User: The target is an SCP2 domain-containing protein from Cordycipitaceae.

Target sequence: MSVSNEKIPASQLFDVINEQLSENPDEVRDAIKKGNGIFAFTIKGNSGVTDSWHVDLKSTGRVGKGIGEKPSVTVVLDEDNFTKLFLGQANPQNLFMTGKLKIKGNLMKAMALQPILQVIRVKAKL

Starting nanobody, numbered sequentially along the chain: QVKLQQSGGGLVQPGGSLRLSCAASESNYRFIIWGWYRQAPGNQRELVATILDGGSTTYADSVKGRFTISRDNAKNTVYLQMNNLEPGDTAVYYCNLLALDPRGRLADYWGQGTQVTVSS

Backbone model:
């Protein structure tokens, strides 16, 4: 079942994350080990709509709508920067220092987003 | 598996324009993000532009207002229109596709690269 918001095109990446977690149990175990927490995302769409999702890397290994129950960290960023982050083309520390990413909660968990997203992706080399 | 075929590079004078093309060989993959990257000699590969399945675009600051990414879904092709080219745009340009294969595996696929040279 899709969790994306059609008014925020980049939110389709949460469906992709969820599919990768469900189809790749070894990656799920590694992601839970590395993340050990619930990571919430509040995304500001280019359309002006804001919405939230969470990635549960503590128990379920799944994506859900909304910020979840007692997230370890909530990050707030626009959908362009979320896309760059997902692609490995931005890092959380730089986004935070430049004001493009806001953090509520555990700062150290937010800084671990880049390696966690890498674990979720299939690492194909040409 | 999907293969990406690039075309459209070349030599151009400063201020000139080029259009790069990249066509995918398969349509049974679920295309998530198309991207253009570039690599100049001695530098790391850098992101130039992306376009999501829904049409949302993102650009590197250095190319905003000069480059436009677009796609033709009927031809499974992404384009990079490059205007007002500068010598600093000289690089090998790579097409990238982030896609789900028919088994649901997410992976990056890369084109062969095409040289763009901006020189007087």
């Amino acid at each position: 079942m899709s969790v994306s918001n059609e008014k925020i095109p980049a939110s389709q990446l949460f469906d992709v994350i969820n599919e990768q977690l469900s189809e790749n149990p070894d990656e799920v175990r590694d992601a839970i080990k590395k993340g050990n927490g619930i990571f919430a995302f509040t995304i500001k769409g280019n359309s002006g709509v804001t919405d939230s999702w969470h990635v549960d890397l503590k128990s379920t290994g799944r994506v859900g709508k909304g910020i979840g129950e007692k997230p370890s960290v909530t990050v707030v960023l626009d959908e362009d920067n979320f896309t760059k982050l997902f692609l490995g083309q931005a890092n959380p520390q730089n986004l935070f220092m430049t004001g493009k990413l806001k953090i509520k909660g555990n700062l150290m968990k937010a800084m671990a987003l880049q390696p966690i997203l890498q674990v979720i992706r299939v690492k194909a080399k040409l | 598996q999907v293969k990406l075929q690039q075309s459209g590079g070349g030599l151009v004078q400063p201020g000139g324009s080029l259009r790069l093309s990249c066509a995918a060989s398969e349509s049974n993959y679920r295309f998530i993000i198309w991207g253009w990257y570039r690599q100049a000699p001695g530098n790391q590969r850098e992101l130039v532009a992306t376009i999501l399945d829904g049409g949302s675009t993102t650009y590197a600051d250095s190319v905003k207002g000069r480059f436009t990414i677009s796609r033709d879904n009927a031809k499974n092709t992404v384009y990079l229109q490059m205007n007002n080219l500068e010598p600093g745009d000289t690089a090998v340009y790579y097409c990238n596709l982030l896609a789900l294969d028919p088994r649901g595996r997410l992976a990056d696929y890369w084109g062969q690269g095409t040289q763009v040279t901006v020189s007087s």

Expert: All structures and binding effects here are computed predictions, not measurements.

User: The first step swaps D53Y in CDR2 and L106K in CDR3. D53 grazes target Q12, and L106 rests against target V16 and Q20. Is this an improvement?

Expert: No, it's a predicted step backward. Y53 still only grazes Q12, while K106 trades leucine's packing for a salt bridge to target E23. The pose shifts, gaining some contacts but losing others at target P9, L87 and Q89. The new charge pair apparently doesn't compensate, though either swap could be responsible.

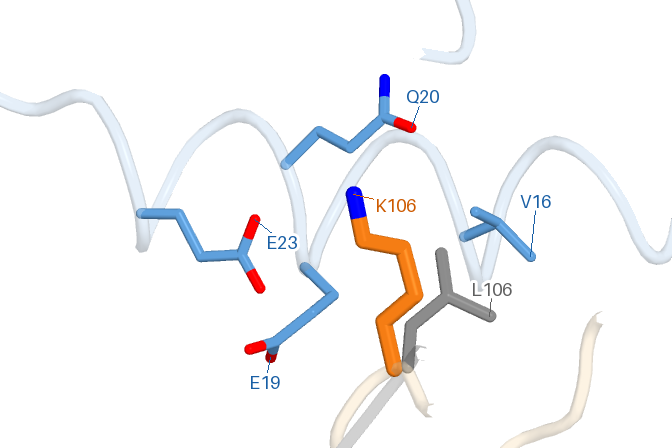
L106K in the new pose near target V16, Q20 and E23, with the old side chain gray, the new one orange and target residues blue. Throughout, dashed lines are the polar contacts of just the one model drawn; a bond that most other predictions lack is treated as absent in the text.

User: What does R30I do to the complex? R30, in CDR1, forms a salt bridge with target E19.

Expert: It greatly weakens predicted binding, leaving no reliable pose. Isoleucine cannot pair with glutamate, so the starting design may depend on that bridge.

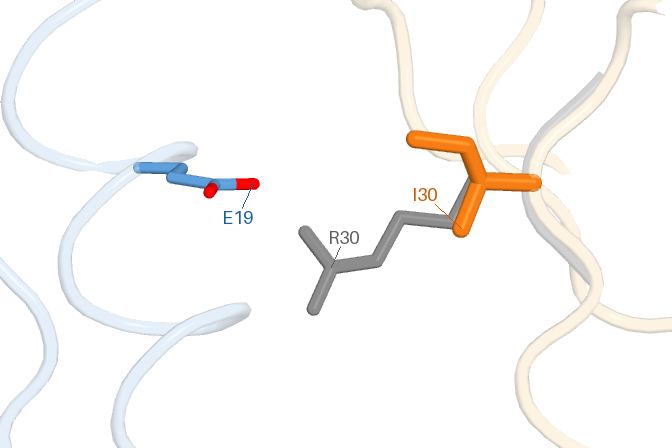
R30I overlaid on the earlier pose beside target E19.

User: Next are L98I, G104L and L106W in CDR3. L98 touches target F86, G104's backbone hydrogen-bonds to target Q20, and L106 meets V16 and Q20. What's the impact?

Expert: Predicted binding strength falls sharply, and the binder has no convincing placement. Added bulk may crowd the target helix, but the swaps can't be judged separately.

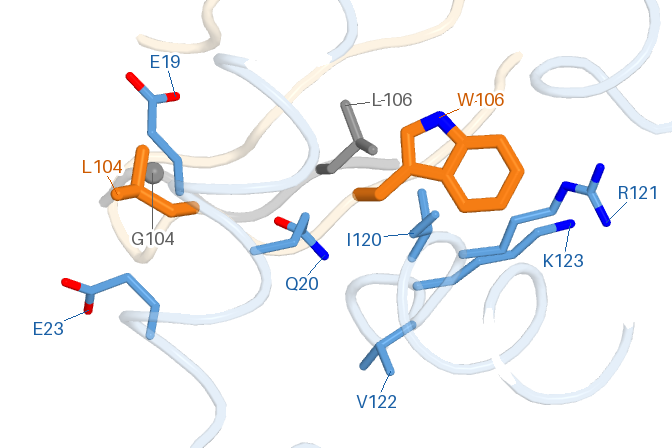
L106W and G104L near target E19, Q20, E23 and R121.

User: Is binding worse or better with Y59W, G104S and L106E? Y59, in CDR2, brushes target K84, and the other two hold target Q20 as before.

Expert: Much worse in the prediction, again without a dependable pose. A glutamate replacing leucine near the target's acidic E19 and E23 is a plausible but unproven cause. The starting design remains the template.

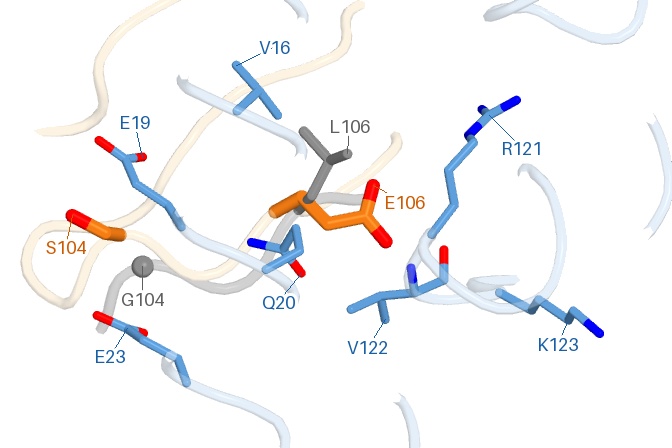
L106E and G104S overlaid on the earlier pose near target V16, E19, Q20 and E23.

User: True or false: G54K would boost affinity. This CDR2 glycine hardly reaches target Q12.

Expert: True, predicted affinity rises greatly, and this becomes the template. K54 lies against Q12, probably using its long hydrocarbon stem to cover surface that glycine leaves open.

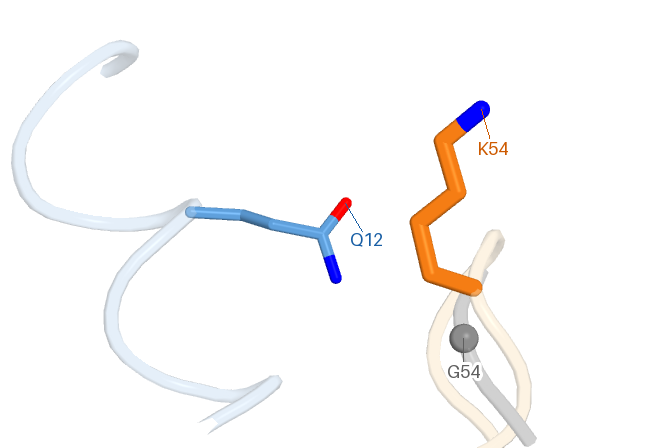
G54K beside target Q12.

User: Do F31V, D53N and S56G improve on that? F31, in CDR1, and D53 have no lasting target contact, while S56, in CDR2, sits against target P9.

Expert: Yes, a predicted improvement, and all three enter the template. V31 stays clear of the target, N53 grazes Q12, and G56 eases away from P9. Meanwhile binder L52 meets target L13, and the backbones of K54 and G55 hydrogen-bond to Q12. CDR2 seems to settle more closely, though no single swap can be credited.

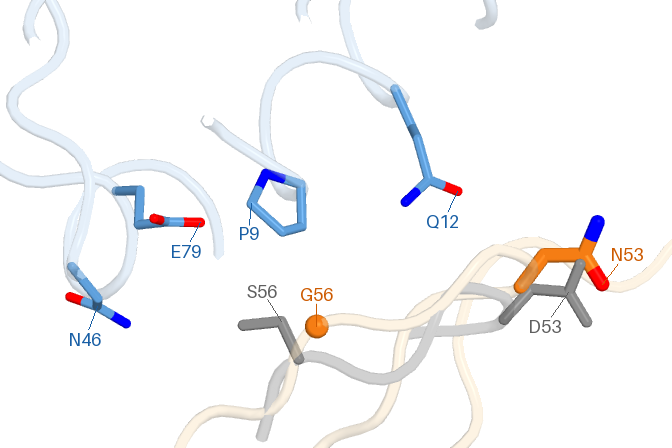
S56G and D53N near target P9, Q12 and E79.

User: What do N53D and G55L do? N53 lightly touches target Q12, and G55 bonds to it through the backbone.

Expert: They weaken the modelled complex. D53 still grazes Q12, but L55 loses the hydrogen bond and only skims P9 and Q12. Leucine's bulk or the restored negative charge may unsettle the loop.

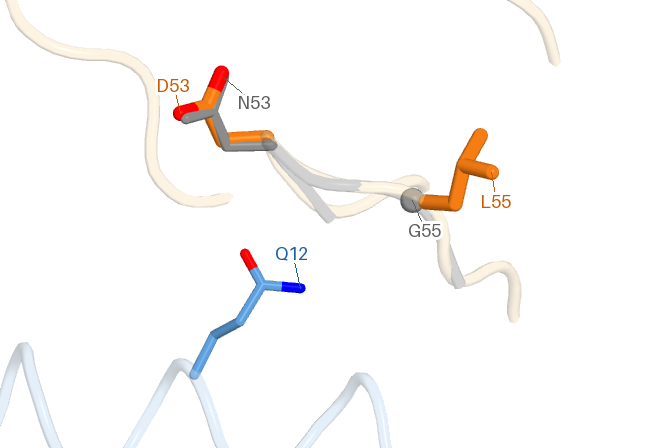
G55L and N53D beside target Q12.

User: What's the impact of G55T with G104S? The glycines make backbone hydrogen bonds to target Q12 and Q20, respectively.

Expert: Predicted strength is essentially unaffected, so the template stays. Both bonds survive, showing that neither position strictly needs glycine. S104 also hydrogen-bonds to target E19 and lies against E19 and E23, but binder L106 loses target V16, perhaps cancelling the gain.

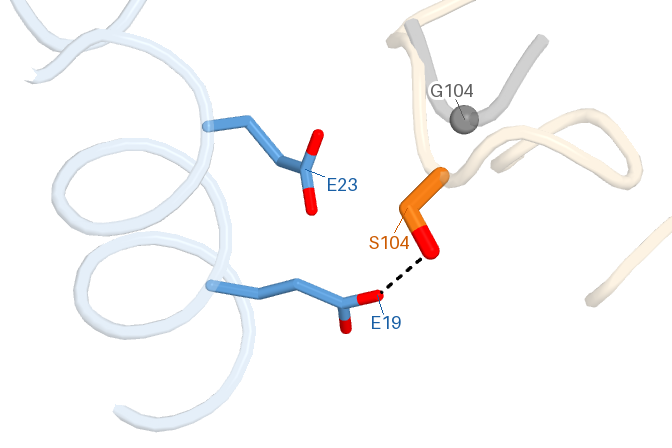
G104S beside target E19 and E23.

User: Is binding worse or better with K54G and G104R? K54 both packs against and backbone-bonds to target Q12, while G104 bonds to target Q20.

Expert: Neither; the prediction is about level, and the template stands. G54 keeps its bond but loses the packing, and G55's bond to Q12 disappears. R104 keeps the Q20 bond and adds salt bridges to target E19 and E23. These may offset the CDR2 losses, or the lysine may matter less in this template.

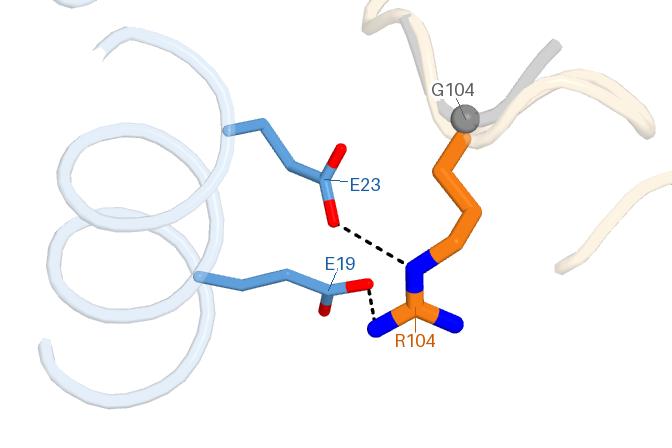
G104R beside target E19 and E23.

User: True or false: A107R would raise affinity. A107, in CDR3, just brushes target A124.

Expert: False; predicted affinity stays level, and the swap isn't kept. Arginine also only brushes A124, apparently finding no partner for its charge.

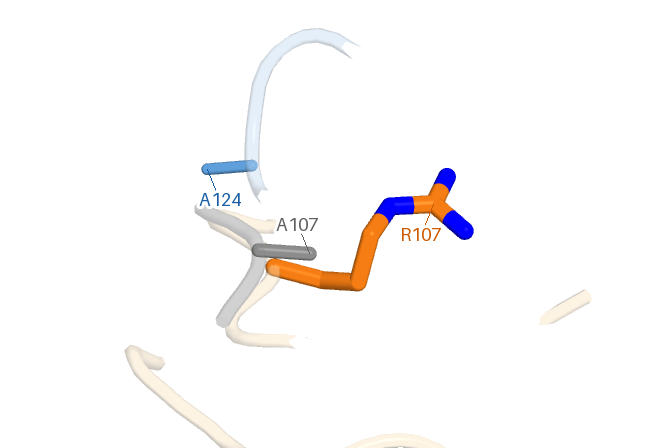
A107R beside target A124.

User: Are R30G, L100N and G104R an improvement? R30 bridges to target E19, L100 in CDR3 skims E19 and Q20, and G104 bonds to Q20.

Expert: No, they're predicted to be on par, so the template holds. G30 and R104 make no lasting contact, N100 skims the same residues, and binder L106 gains target R121. R104's salt bridges thus depend on context. R30's bridge is also dispensable here, perhaps because the reworked CDR2 now anchors the binder.

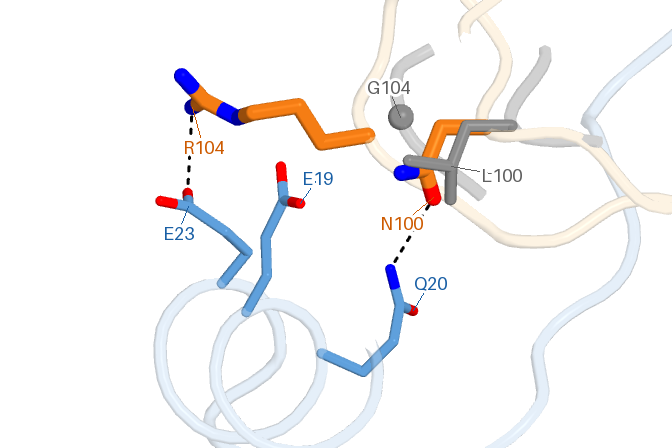
L100N and G104R near target E19, Q20 and E23.

User: What do I32S and P102R do? I32, in CDR1, rests on target V16, while P102, in CDR3, has no steady contact.

Expert: They strengthen the predicted complex, and both join the template. Neither new residue holds the target, and binder I33 loses target L13 and L87, while L52 leaves P9. However, binder T50 now meets L87, and the backbones of L47 and N53 hydrogen-bond to target Q89 and Q12, respectively. The benefit looks indirect, possibly a reseating of the binder.

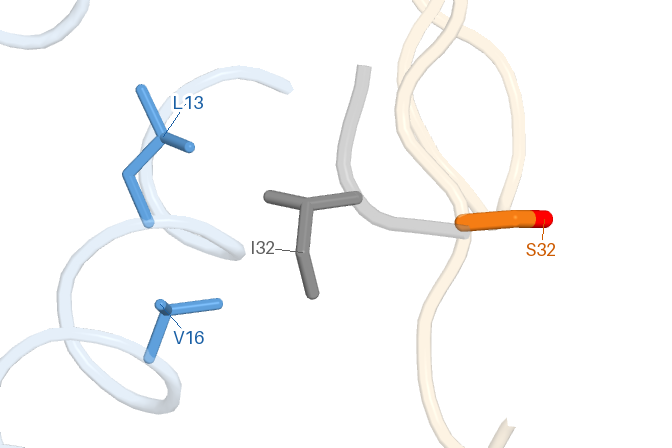
I32S near target L13 and V16.

User: What's the impact of Y59S and L98F? Y59 grazes target K84, and L98 is in slight contact with target F86 and L87.

Expert: Predicted binding strength decreases. S59 still grazes K84, F98 presses against target F86, R121 and A124, and binder I33 gains hydrophobic contacts. But T50 loses L87, and N53 and K54 lose their bonds to Q12. The larger ring may lever CDR2 out of place, although Y59S could contribute.

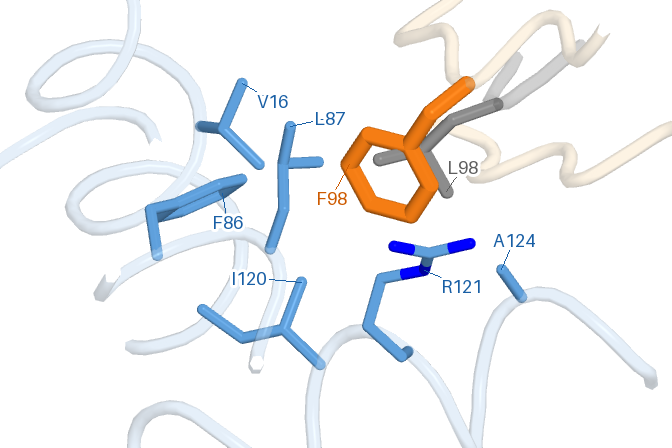
L98F near target F86, L87, R121 and A124.

User: Is binding worse or better with L52N and G104K? L52, in CDR2, lies against target A10 and Q12, and G104 now only skims target E19, Q20 and E23.

Expert: Far worse in the prediction, with no trustworthy pose. Since position 104 has tolerated arginine, losing leucine's hydrophobic packing is the likelier cause, but neither swap appears alone.

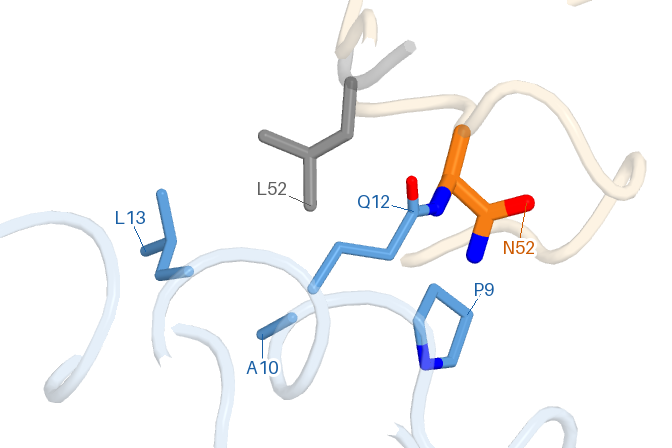
L52N near target P9, A10, Q12 and L13.

User: True or false: N53D, G55D and G56S would boost affinity. The backbones of N53 and G55 bond to target Q12, and G56 grazes target P9.

Expert: False; predicted affinity goes down. S56 gains packing against P9 and a hydrogen bond to target E79. However, positions 53 to 55 all lose their bonds to Q12, and T50 loses L87. Two added negative charges may disturb the loop, at a cost the new contacts don't repay.

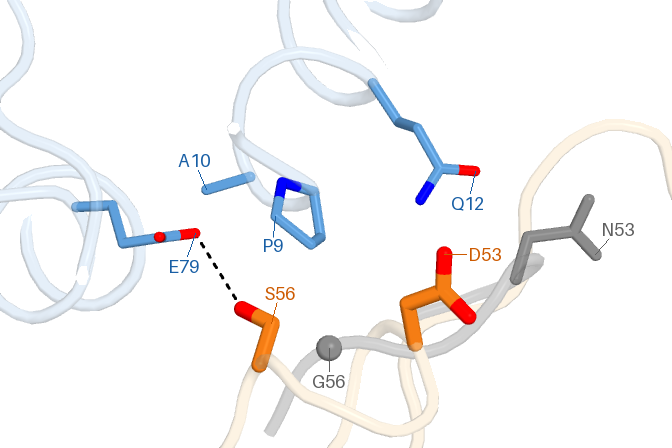
G56S and N53D near target P9, A10, Q12 and E79.

User: Which design is best overall?

Expert: The template carrying F31V, I32S, D53N, G54K, S56G and P102R. It is predicted to bind far better than the start, with a confidently modelled interface.

Its sequence is: QVKLQQSGGGLVQPGGSLRLSCAASESNYRVSIWGWYRQAPGNQRELVATILNKGGTTYADSVKGRFTISRDNAKNTVYLQMNNLEPGDTAVYYCNLLALDRRGRLADYWGQGTQVTVSS

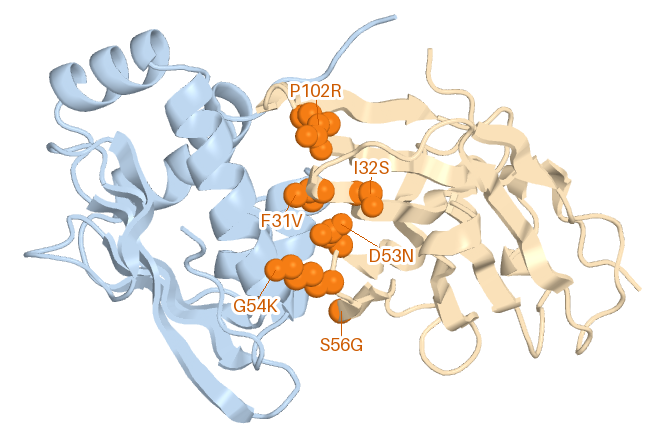
The final complex, with the target pale blue, the binder pale orange and side chains that differ from the start as orange spheres.

User: What does this target want from a binder?

Expert: The predictions favor a CDR2 fitted closely around target Q12: hydrophobic L52 against A10 and Q12, backbone hydrogen bonds from positions 53 to 55, and a long side chain at 54, where lysine gives the clearest single gain. They lean toward neutral asparagine at 53 and small, uncharged residues at 55 and 56.

Around that core, binder Y37 and L47 meet target Q89, T50 meets L87, and T58 meets D80 and K84. In CDR3, leucines at 100 and 106 cover target E19, V16 and Q20, while A107 and Y109 reach A124 and L126. Arginine at 30 pairs with target E19, though its importance depends on the template.

The predictions argue against aspartates at 53 and 55, bulk at 55, and replacing L52, L98 or L106, although that evidence all comes from combined swaps. Extra salt bridges or hydrophobic packing bring no predicted gain when the hold on Q12 loosens in exchange.